Mutating a minibinder against an alpha/beta hydrolase from Betaproteobacteria

Target sequence: MNLLAVFALAWAGVSALADPVTTTVVHPASSRQIPLAIYTPSLDGCQPPCRAALFGTGYTVAAKDYSFIGNALAKQGYLTIIVQHDLEGDAPMPNTGNIAKDRGAYWRRGADALAYLLQALPKQFPAYQWQKVTLMGHSQGGDIAALYTAENPQAVAALVTLDNRRVPLPQNGSLPVLTLRSADQPADAGVLPAPSTQLPERFCRVNLPDTKHNDMNDHGTPASRQVMQDAIIAFLQNDVCRP

Starting binder sequence: MSRSDRLLKAIEAGDTDAIDELLEEIRDDAREILGDTDDEDELDGMALRLLRVHARYAAKKSNGPRAQEMKQVADESESVKDFARKIKERAKAA

This is the structural model for those sequences.
């Protein structure tokens, strides 16, 4: 079902956005399936060229479980694509005590998926700005977004992570970075700026004292989802850090 | 042999001690992922997620009736303990 451009209809002020378009693209080199949930803003919601955001899912979490992100950003005029990084039947992630060895190939696979999508999606959505996109992700999806951003900073308008724990976030001030931190799962050393140092230019860390790592999806409380949405929107729209 | 394969073989053999040992290994993996947590509900939830990954992977590789049963029971179970009870009951009923 490849009719992606047809479904973005909403009434101003009283309409819910349409259900996302769900589709699967296939990475041509690997044959890897990349399930997507695509949230298209109403035409009233953006001024051309409209902005695009890609949001990567957490380990084992389905794209459909991040609708609170998709809907919130589409209401702000973003073409928002939830990228499912894991497939049913994928091999279990190893746990040998060496995170980089255990997870590096999984992060690379996710980054390769993002690279392909950024090549392919402009053809289907030519009205959107693709020179610089907002990259986002939760947990593993945030680590994948951070890896891609570190390798391609000129392609990224902003990096937003929901509790990524393993891959260092960019800290050189070259682009806006927002990271939302859970109450229950700390990041590994080096992922965040050291607590005793001044935060880098354009780096925003928001602590979420009432939000668990694994509740940073549609199964979290309405209050917790609203806090995350508000922090993301304030940062992306107004360059406001709500620490 | 992967932990997924070992779990499937333990179930096929009706080896309840091996099943328990492998489920505890999965729980230990969950503990490593969560870091320093005393939240048993969070640990149980993560262990169930990992168990489902193992069961689904084994079912994809094996495609046999025991692998499909393991996947079904893992998907239906509310906890690793619930899975253990159900899968052991089915192994003994054979």
């Amino acid at each position: 079902m490849n009719l992606l451009a047809v479904f973005a209809l909403a009434w101003a002020g009283v309409s819910a956005l349409a259900d996302p378009v769900t589709t699967t693209v296939v990475h041509p080199a690997s044959s890897r399936q990349i399930p997507l949930a695509i949230y298209t803003p109403s035409l009233d919601g953006c001024q051309p060229p409209c902005r695009a955001a890609l949001f990567g899912t957490g380990y084992t979490v389905a794209a459909k479980d991040y609708s609170f992100i998709g809907n919130a950003l589409a209401k702000q005029g973003y073409l928002t694509i939830i990228v499912q990084h894991d497939l049913e039947g994928d091999a279990p992630m190893p746990n040998t005590g060496n995170i980089a060895k255990d997870r590096g190939a999984y992060w690379r696979r996710g980054a390769d998926a993002l690279a392909y999508l950024l090549q392919a999606l402009p053809k289907q959505f030519p009205a959107y700005q693709w020179q610089k996109v907002t990259l986002m992700g939760h947990s593993q999806g945030g680590d994948i977004a951070a890896l891609y951003t570190a390798e391609n900073p000129q392609a990224v308008a902003a990096l937003v992570t929901l509790d990524n724990r393993r891959v260092p976030l960019p800290q050189n001030g070259s682009l806006p970075v927002l990271t939302l931190r859970s109450a229950d799962q700390p990041a590994d050393a080096g992922v965040l700026p050291a607590p005793s140092t001044q935060l880098p230019e354009r780096f925003c860390r928001v602590n979420l004292p009432d939000t668990k790592h694994n509740d940073m999806n549609d199964h979290g409380t309405p209050a917790s989802r609203q806090v995350m949405q508000d922090a993301i929107i304030a940062f992306l729209q107004n360059d406001v850090c709500r620490p | 042999m992967s932990r997924s394969d070992r779990l499937l073989k333990a179930i096929e053999a009706g080896d309840t001690d091996a099943i328990d040992e492998l489920l505890e290994e999965i729980r230990d993996d969950a503990r490593e992922i969560l870091g320093d947590t005393d939240d048993e509900d969070e640990l149980d939830g993560m262990a169930l997620r990992l168990l489902r990954v193992h069961a689904r992977y084994a079912a994809k590789k094996s495609n046999g009736p025991r692998a499909q049963e393991m996947k079904q029971v893992a998907d239906e179970s509310e906890s690793v303990k619930d899975f253990a009870r159900k899968i052991k009951e089915r192994a003994k009923a054979a």

All structures and binding outcomes here were computed, and none was measured in an experiment.

1. The first variant was Y57Q+K60A, both in helix 3 of the binder. Y57 lay against target loop residues D90, A91 and P92, and K60 rested on the neighboring G89. The pair was predicted to diminish binding sharply relative to the starting design, which remained the working design. No reliable bound arrangement emerged, so there were no new contacts to read. Losing an aromatic ring and a long side chain probably left too little surface against this loop, though their separate costs were unclear.

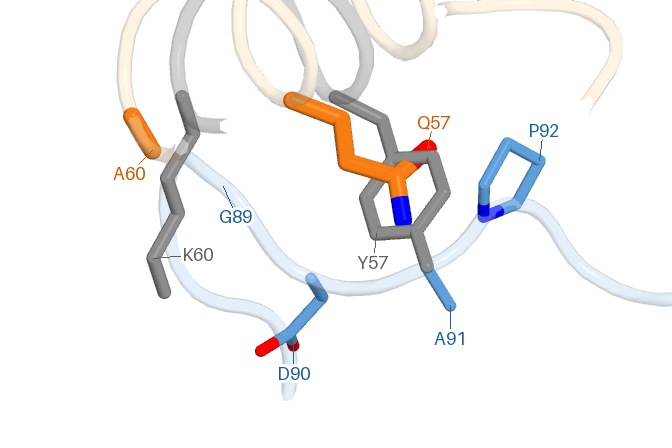
Y57Q+K60A beside target G89, D90, A91 and P92, with old side chains in gray, new ones in orange and target residues in blue. The close-ups each come from a single predicted structure, whose polar contacts are dashed; the discussion ignores those that don't recur across predictions.

2. E42Y+R49L changed two other helix 3 positions. Binder E42 sat near the like-charged target D184, while R49 hydrogen bonded to the backbone of target Y59 and to T60 and N214. The calculation strongly disfavored this variant and could not place it on the target with confidence. Leucine cannot make arginine's hydrogen bonds, a plausible cause, but the bulky tyrosine at 42 may also have contributed.

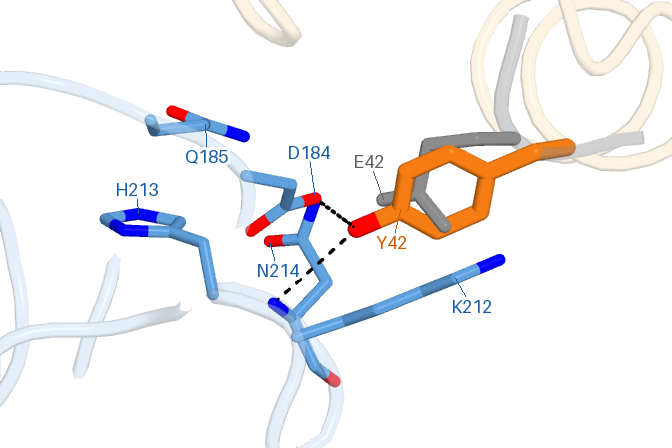
E42Y with target D184, Q185, K212, H213 and N214.

3. Binder D29, in helix 2, both hydrogen bonded to and packed against target N95. With D29Q, the predicted effect was negative. Glutamine still touched N95, but the hydrogen bond was gone, suggesting that the shorter, charged aspartate had the better reach and geometry for this partner.

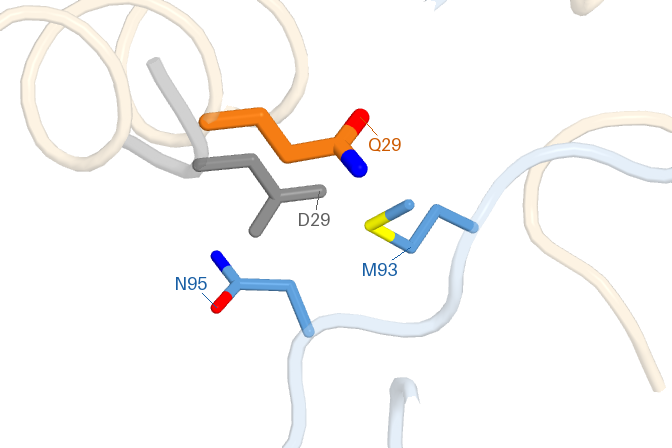
D29Q with target M93 and N95.

4. L50V shortened a helix 3 side chain that only grazed target Y59. The variant ranked about level with the working design and was not kept. Valine made no consistent target contact. Elsewhere, binder E32 picked up packing on target N95 and a salt bridge to R103, while binder E42 came near the like-charged target D215. Either these shifts offset one another or they mattered little.

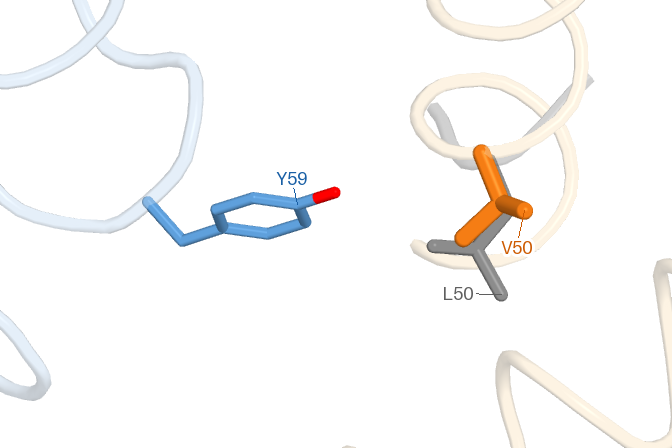
L50V with target Y59.

5. Y57W+K71H enlarged the ring lying on target D90, A91 and P92 and replaced the helix 4 lysine that formed a salt bridge with target E88. This variant ranked far lower. Tryptophan covered the same three residues, but histidine lost touch with the target. New contacts from binder E32 to target N95, I33 to Y59 and R56 to E88 (a salt bridge) did not make up the difference. Losing the lysine's charge pairing could explain the drop, as could a poorer fit of the larger ring.

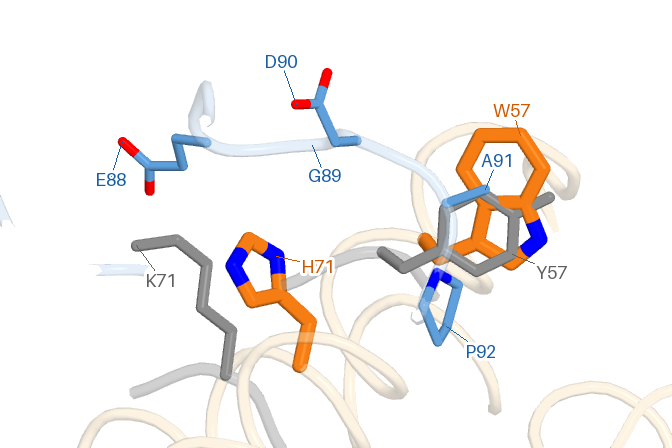
Y57W+K71H with target E88, G89, D90, A91 and P92.

6. Y57Q was then tested alone, replacing the ring on target D90, A91 and P92 while leaving binder K60 intact. The predicted effect was strongly negative, again with no trustworthy pose. This mutation was therefore enough to cause a loss like that in variant 1. A flat ring can stack against proline and peptide backbone, and flexible, polar glutamine presumably offered no equivalent surface.

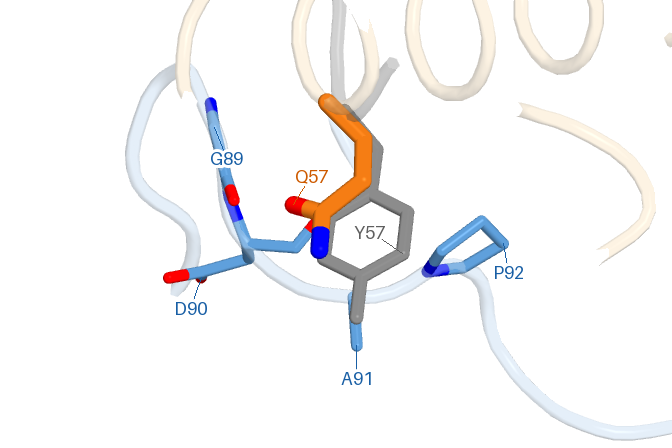
Y57Q with target G89, D90, A91 and P92.

7. K86R exchanged one positive residue for another in binder helix 5, at a position with no regular target contact. Predicted binding was essentially unchanged, and the mutation was not retained. Arginine did not engage the target either, as expected for a conservative swap outside the interface.

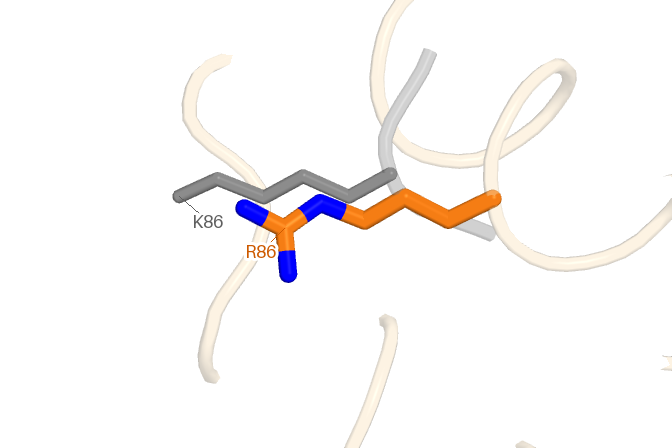
K86R, with no target residue near enough to draw.

8. E42A+V53I, in helix 3, removed the acid near target D184 and added a carbon to the valine packed on target P92. The calculation disfavored the pair. Alanine made no steady contact, while isoleucine reached target T60 as well as P92. Removing an apparent repulsion and adding packing both sound helpful, so the contacts did not explain the result, and neither mutation could be singled out.

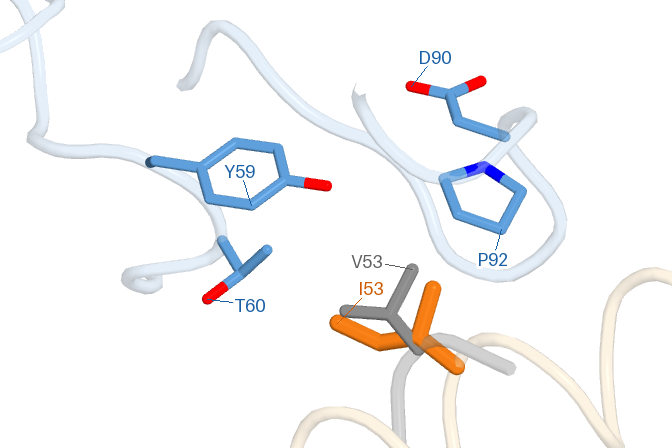
V53I with target Y59, T60, D90 and P92.

9. M46Y put an aromatic ring at a helix 3 position where methionine just brushed target N214. It was predicted to boost binding, and this variant became the working design. Tyrosine made light contact with both Y59 and N214 of the target. A broader, stiffer side chain may have filled that part of the interface better, although such faint contacts were only a partial explanation.

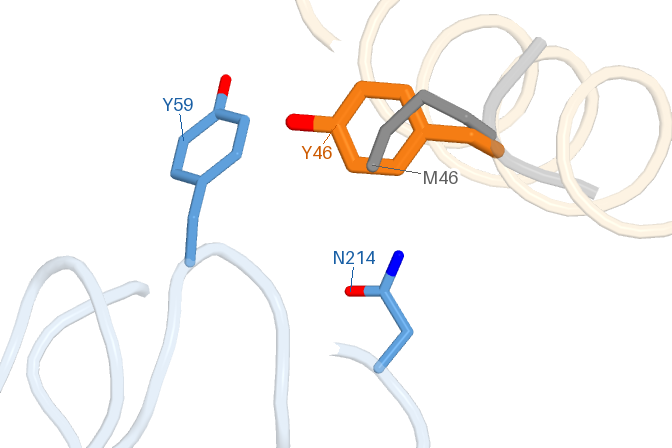
M46Y with target Y59 and N214.

10. E42K+Y57I was built on the M46Y design. There, binder E42 hydrogen bonded to target N214 while still lying near D184, and Y57 covered target D90, A91 and P92. The variant ranked far below the working design and had no dependable bound structure. Charge reversal at 42 may have done harm, and isoleucine, though hydrophobic, lacks tyrosine's flat face. The two effects could not be separated.

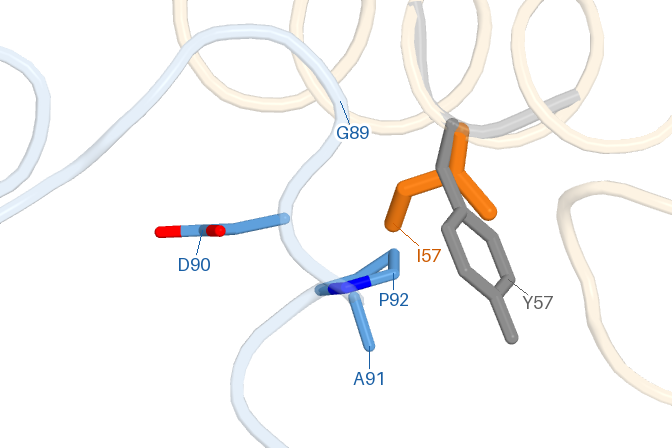
Y57I with target G89, D90, A91 and P92, shown by laying the variant onto the earlier design's pose.

11. E78K reversed a charge in a binder loop that had no lasting contact with the target. The predicted effect was neutral, and the working design stayed as it was. Lysine found no partner either, so the charge here seemed too remote to matter.

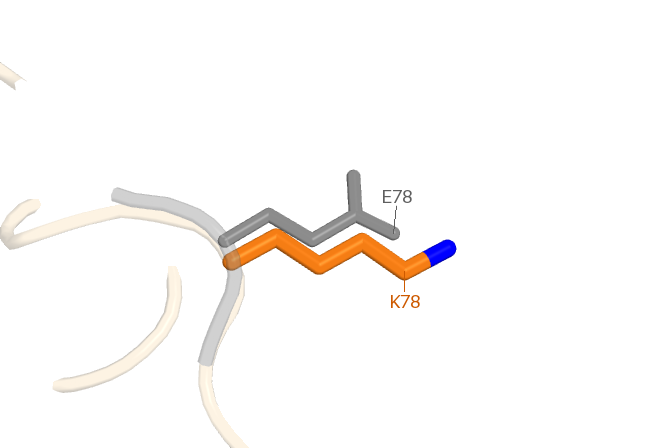
E78K, which has no target residue close enough to show.

12. I33F+A91L combined mutations in binder helices 2 and 5. I33 made a backbone hydrogen bond to target R165, and the binder's own A91 had no steady target contact. The calculation favored this variant, and both mutations were carried forward. F33 preserved the backbone bond and added packing on target M93 and N95, while L91 stayed off the interface. Phenylalanine's wider nonpolar surface was the likelier source of the gain, but neither mutation was tested alone.

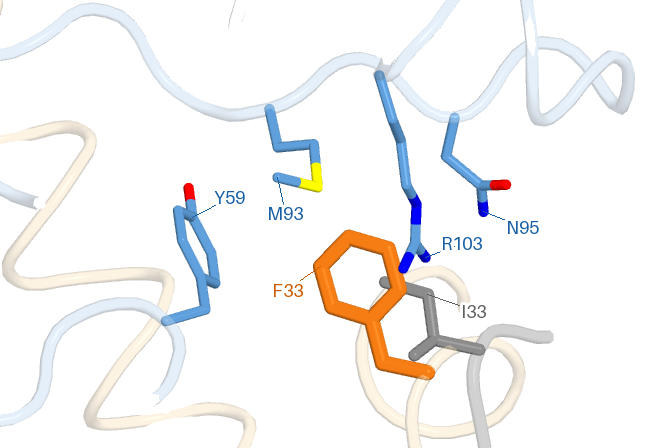
I33F with target Y59, M93, N95 and R103.

13. R49Q+Y57A shortened two helix 3 side chains. In the working design, R49 hydrogen bonded to target T60 and the Y59 backbone, and Y57 spanned target D90, A91 and P92. A large drop in binding was predicted. Q49 only skimmed T60, and A57 retained just the P92 contact. Glutamine can donate hydrogen bonds but was probably too short to replace arginine, while a methyl group could cover little of the loop.

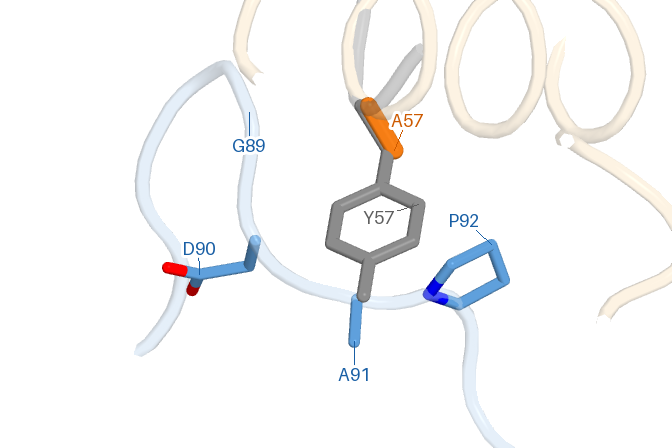
Y57A with target G89, D90, A91 and P92.

14. R49Q+Y57S altered the same two binder residues, the arginine bonded to target Y59 and T60 and the tyrosine over target D90 to P92. It ranked much lower than the working design. Q49 had no persistent contact, S57 made only glancing ones along target G89 to P92, and binder Y46 lost its packing on target N214. A small polar residue at 57 evidently did not rescue the pair, consistent with a need for broad coverage of the loop.

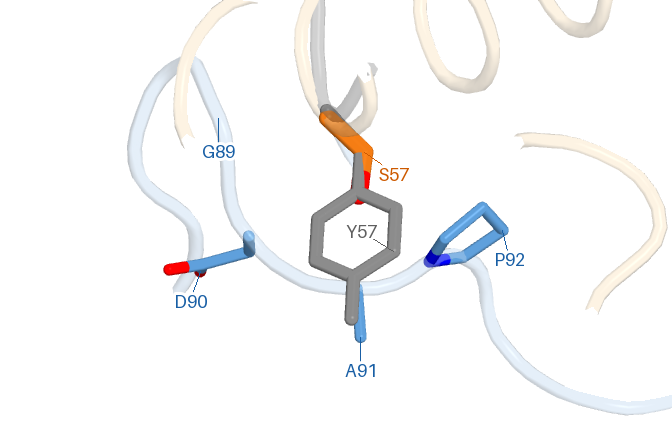
Y57S with target G89, D90, A91 and P92.

15. L34F changed a helix 2 leucine that lay in marginal contact with target D184, Q185 and N214. The predicted effect was positive, making this the new working design. F34 packed against target Y59 and N214 and formed backbone hydrogen bonds with Q185 and N214. Binder E32 gained salt bridges to target R103 and R166. Binder D39 lost its salt bridge to target K212, but E42 also ceased to sit near target D184. The ring seems to have settled helix 2 into a better position, with effects beyond its own contacts.

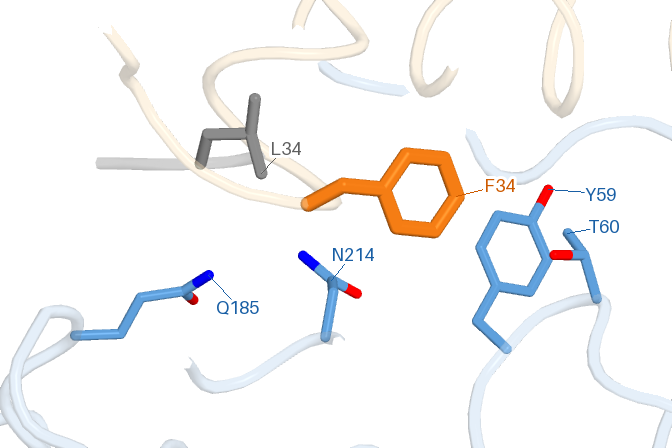
L34F with target Y59, T60, Q185 and N214.

16. M70L swapped hydrophobic residues in binder helix 4, where methionine made no sustained target contact. The calculation neither favored nor disfavored it, and it was left out. Leucine also stayed clear of the target, despite being next to the interface residue K71 in the binder sequence.

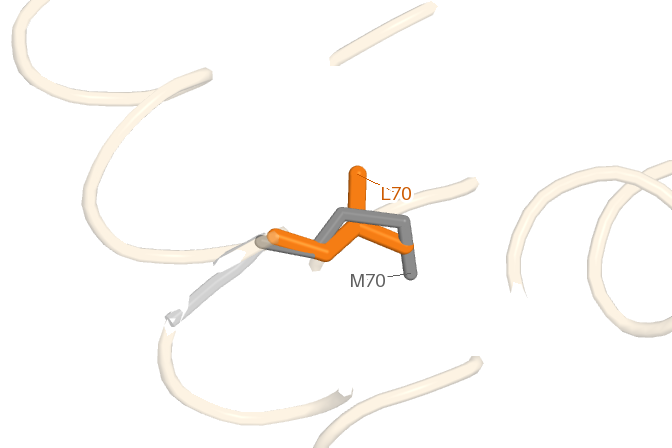
M70L, with no target residue within drawing range.

17. R49E reversed the charge of the binder arginine that hydrogen bonded to target T60, N214 and the backbone of Y59. It was predicted to diminish binding and was not adopted. E49 made no stable target contact, and binder F34 lost its packing on target Y59, although binder Y46 gained a hydrogen bond to N214. This isolated position 49 and suggested a need for a long hydrogen bond donor, which leucine, glutamine and glutamate all failed to match.

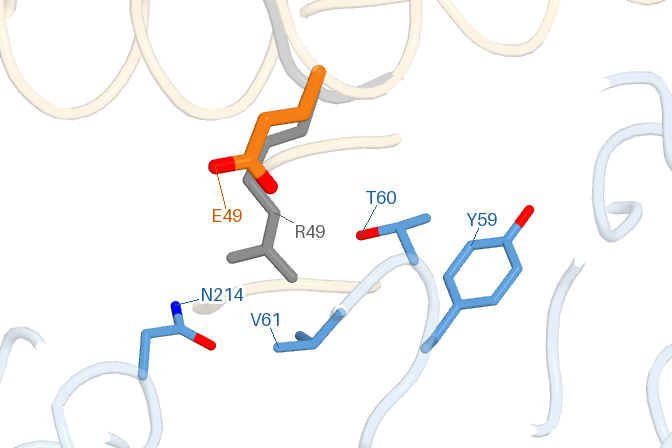
R49E with target Y59, T60, V61 and N214.

18. E78K was tried again, now on the design containing F33 and F34, where the loop glutamate still had no steady target contact. It ranked about the same as the working design and was not kept. Lysine again made no regular contact, in agreement with variant 11.

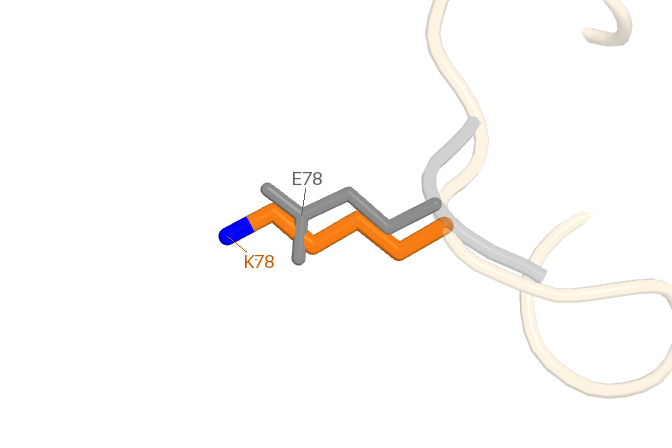
E78K in the updated design, with no target residue near enough to appear.

The best design overall was variant 15, carrying I33F+L34F+M46Y+A91L. It ranked far higher than the starting binder, and its interface was predicted with confidence.

Final binder sequence: MSRSDRLLKAIEAGDTDAIDELLEEIRDDAREFFGDTDDEDELDGYALRLLRVHARYAAKKSNGPRAQEMKQVADESESVKDFARKIKERLKAA

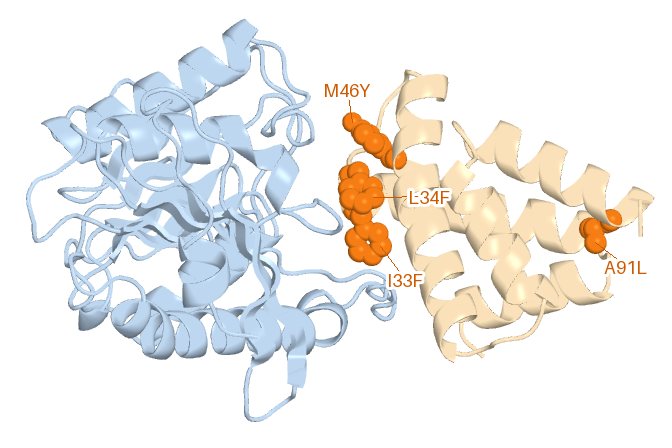
The final complex, with the target in pale blue, the binder in pale orange and side chains that differ from the start as orange spheres.

For this target, the predictions favored aromatic side chains laid against its loops. Binder Y57 covered target D90, A91 and P92, and every variant that replaced it ranked far lower, though only glutamine was tested alone. The calculation also favored F34 against target Y59 and N214, and Y46 against N214. F33, which finally packed on target M93, N95 and R103, was favored in combination with A91L.

Among polar contacts, the predictions favored a long donor, R49, for target T60, N214 and the Y59 backbone, and a short acceptor, D29, for target N95. The final model also paired complementary charges: binder E32 with target R103 and R166, E42 with K212, and K71 with E88. Binder V53 and H54 on target P92, R56 on E88 and K60 on G89 completed the packing. The individual value of these charge pairs and supporting contacts was not established.

The predictions argued against removing the tyrosine at 57, substituting the arginine at 49 or turning D29 into glutamine. They also gave no support to replacing E42 just because it sat near another acid, since all three paired variants that did so ranked lower. Mutations at binder positions 50, 70, 78 and 86, which had little or no target contact, left predicted binding about where it was.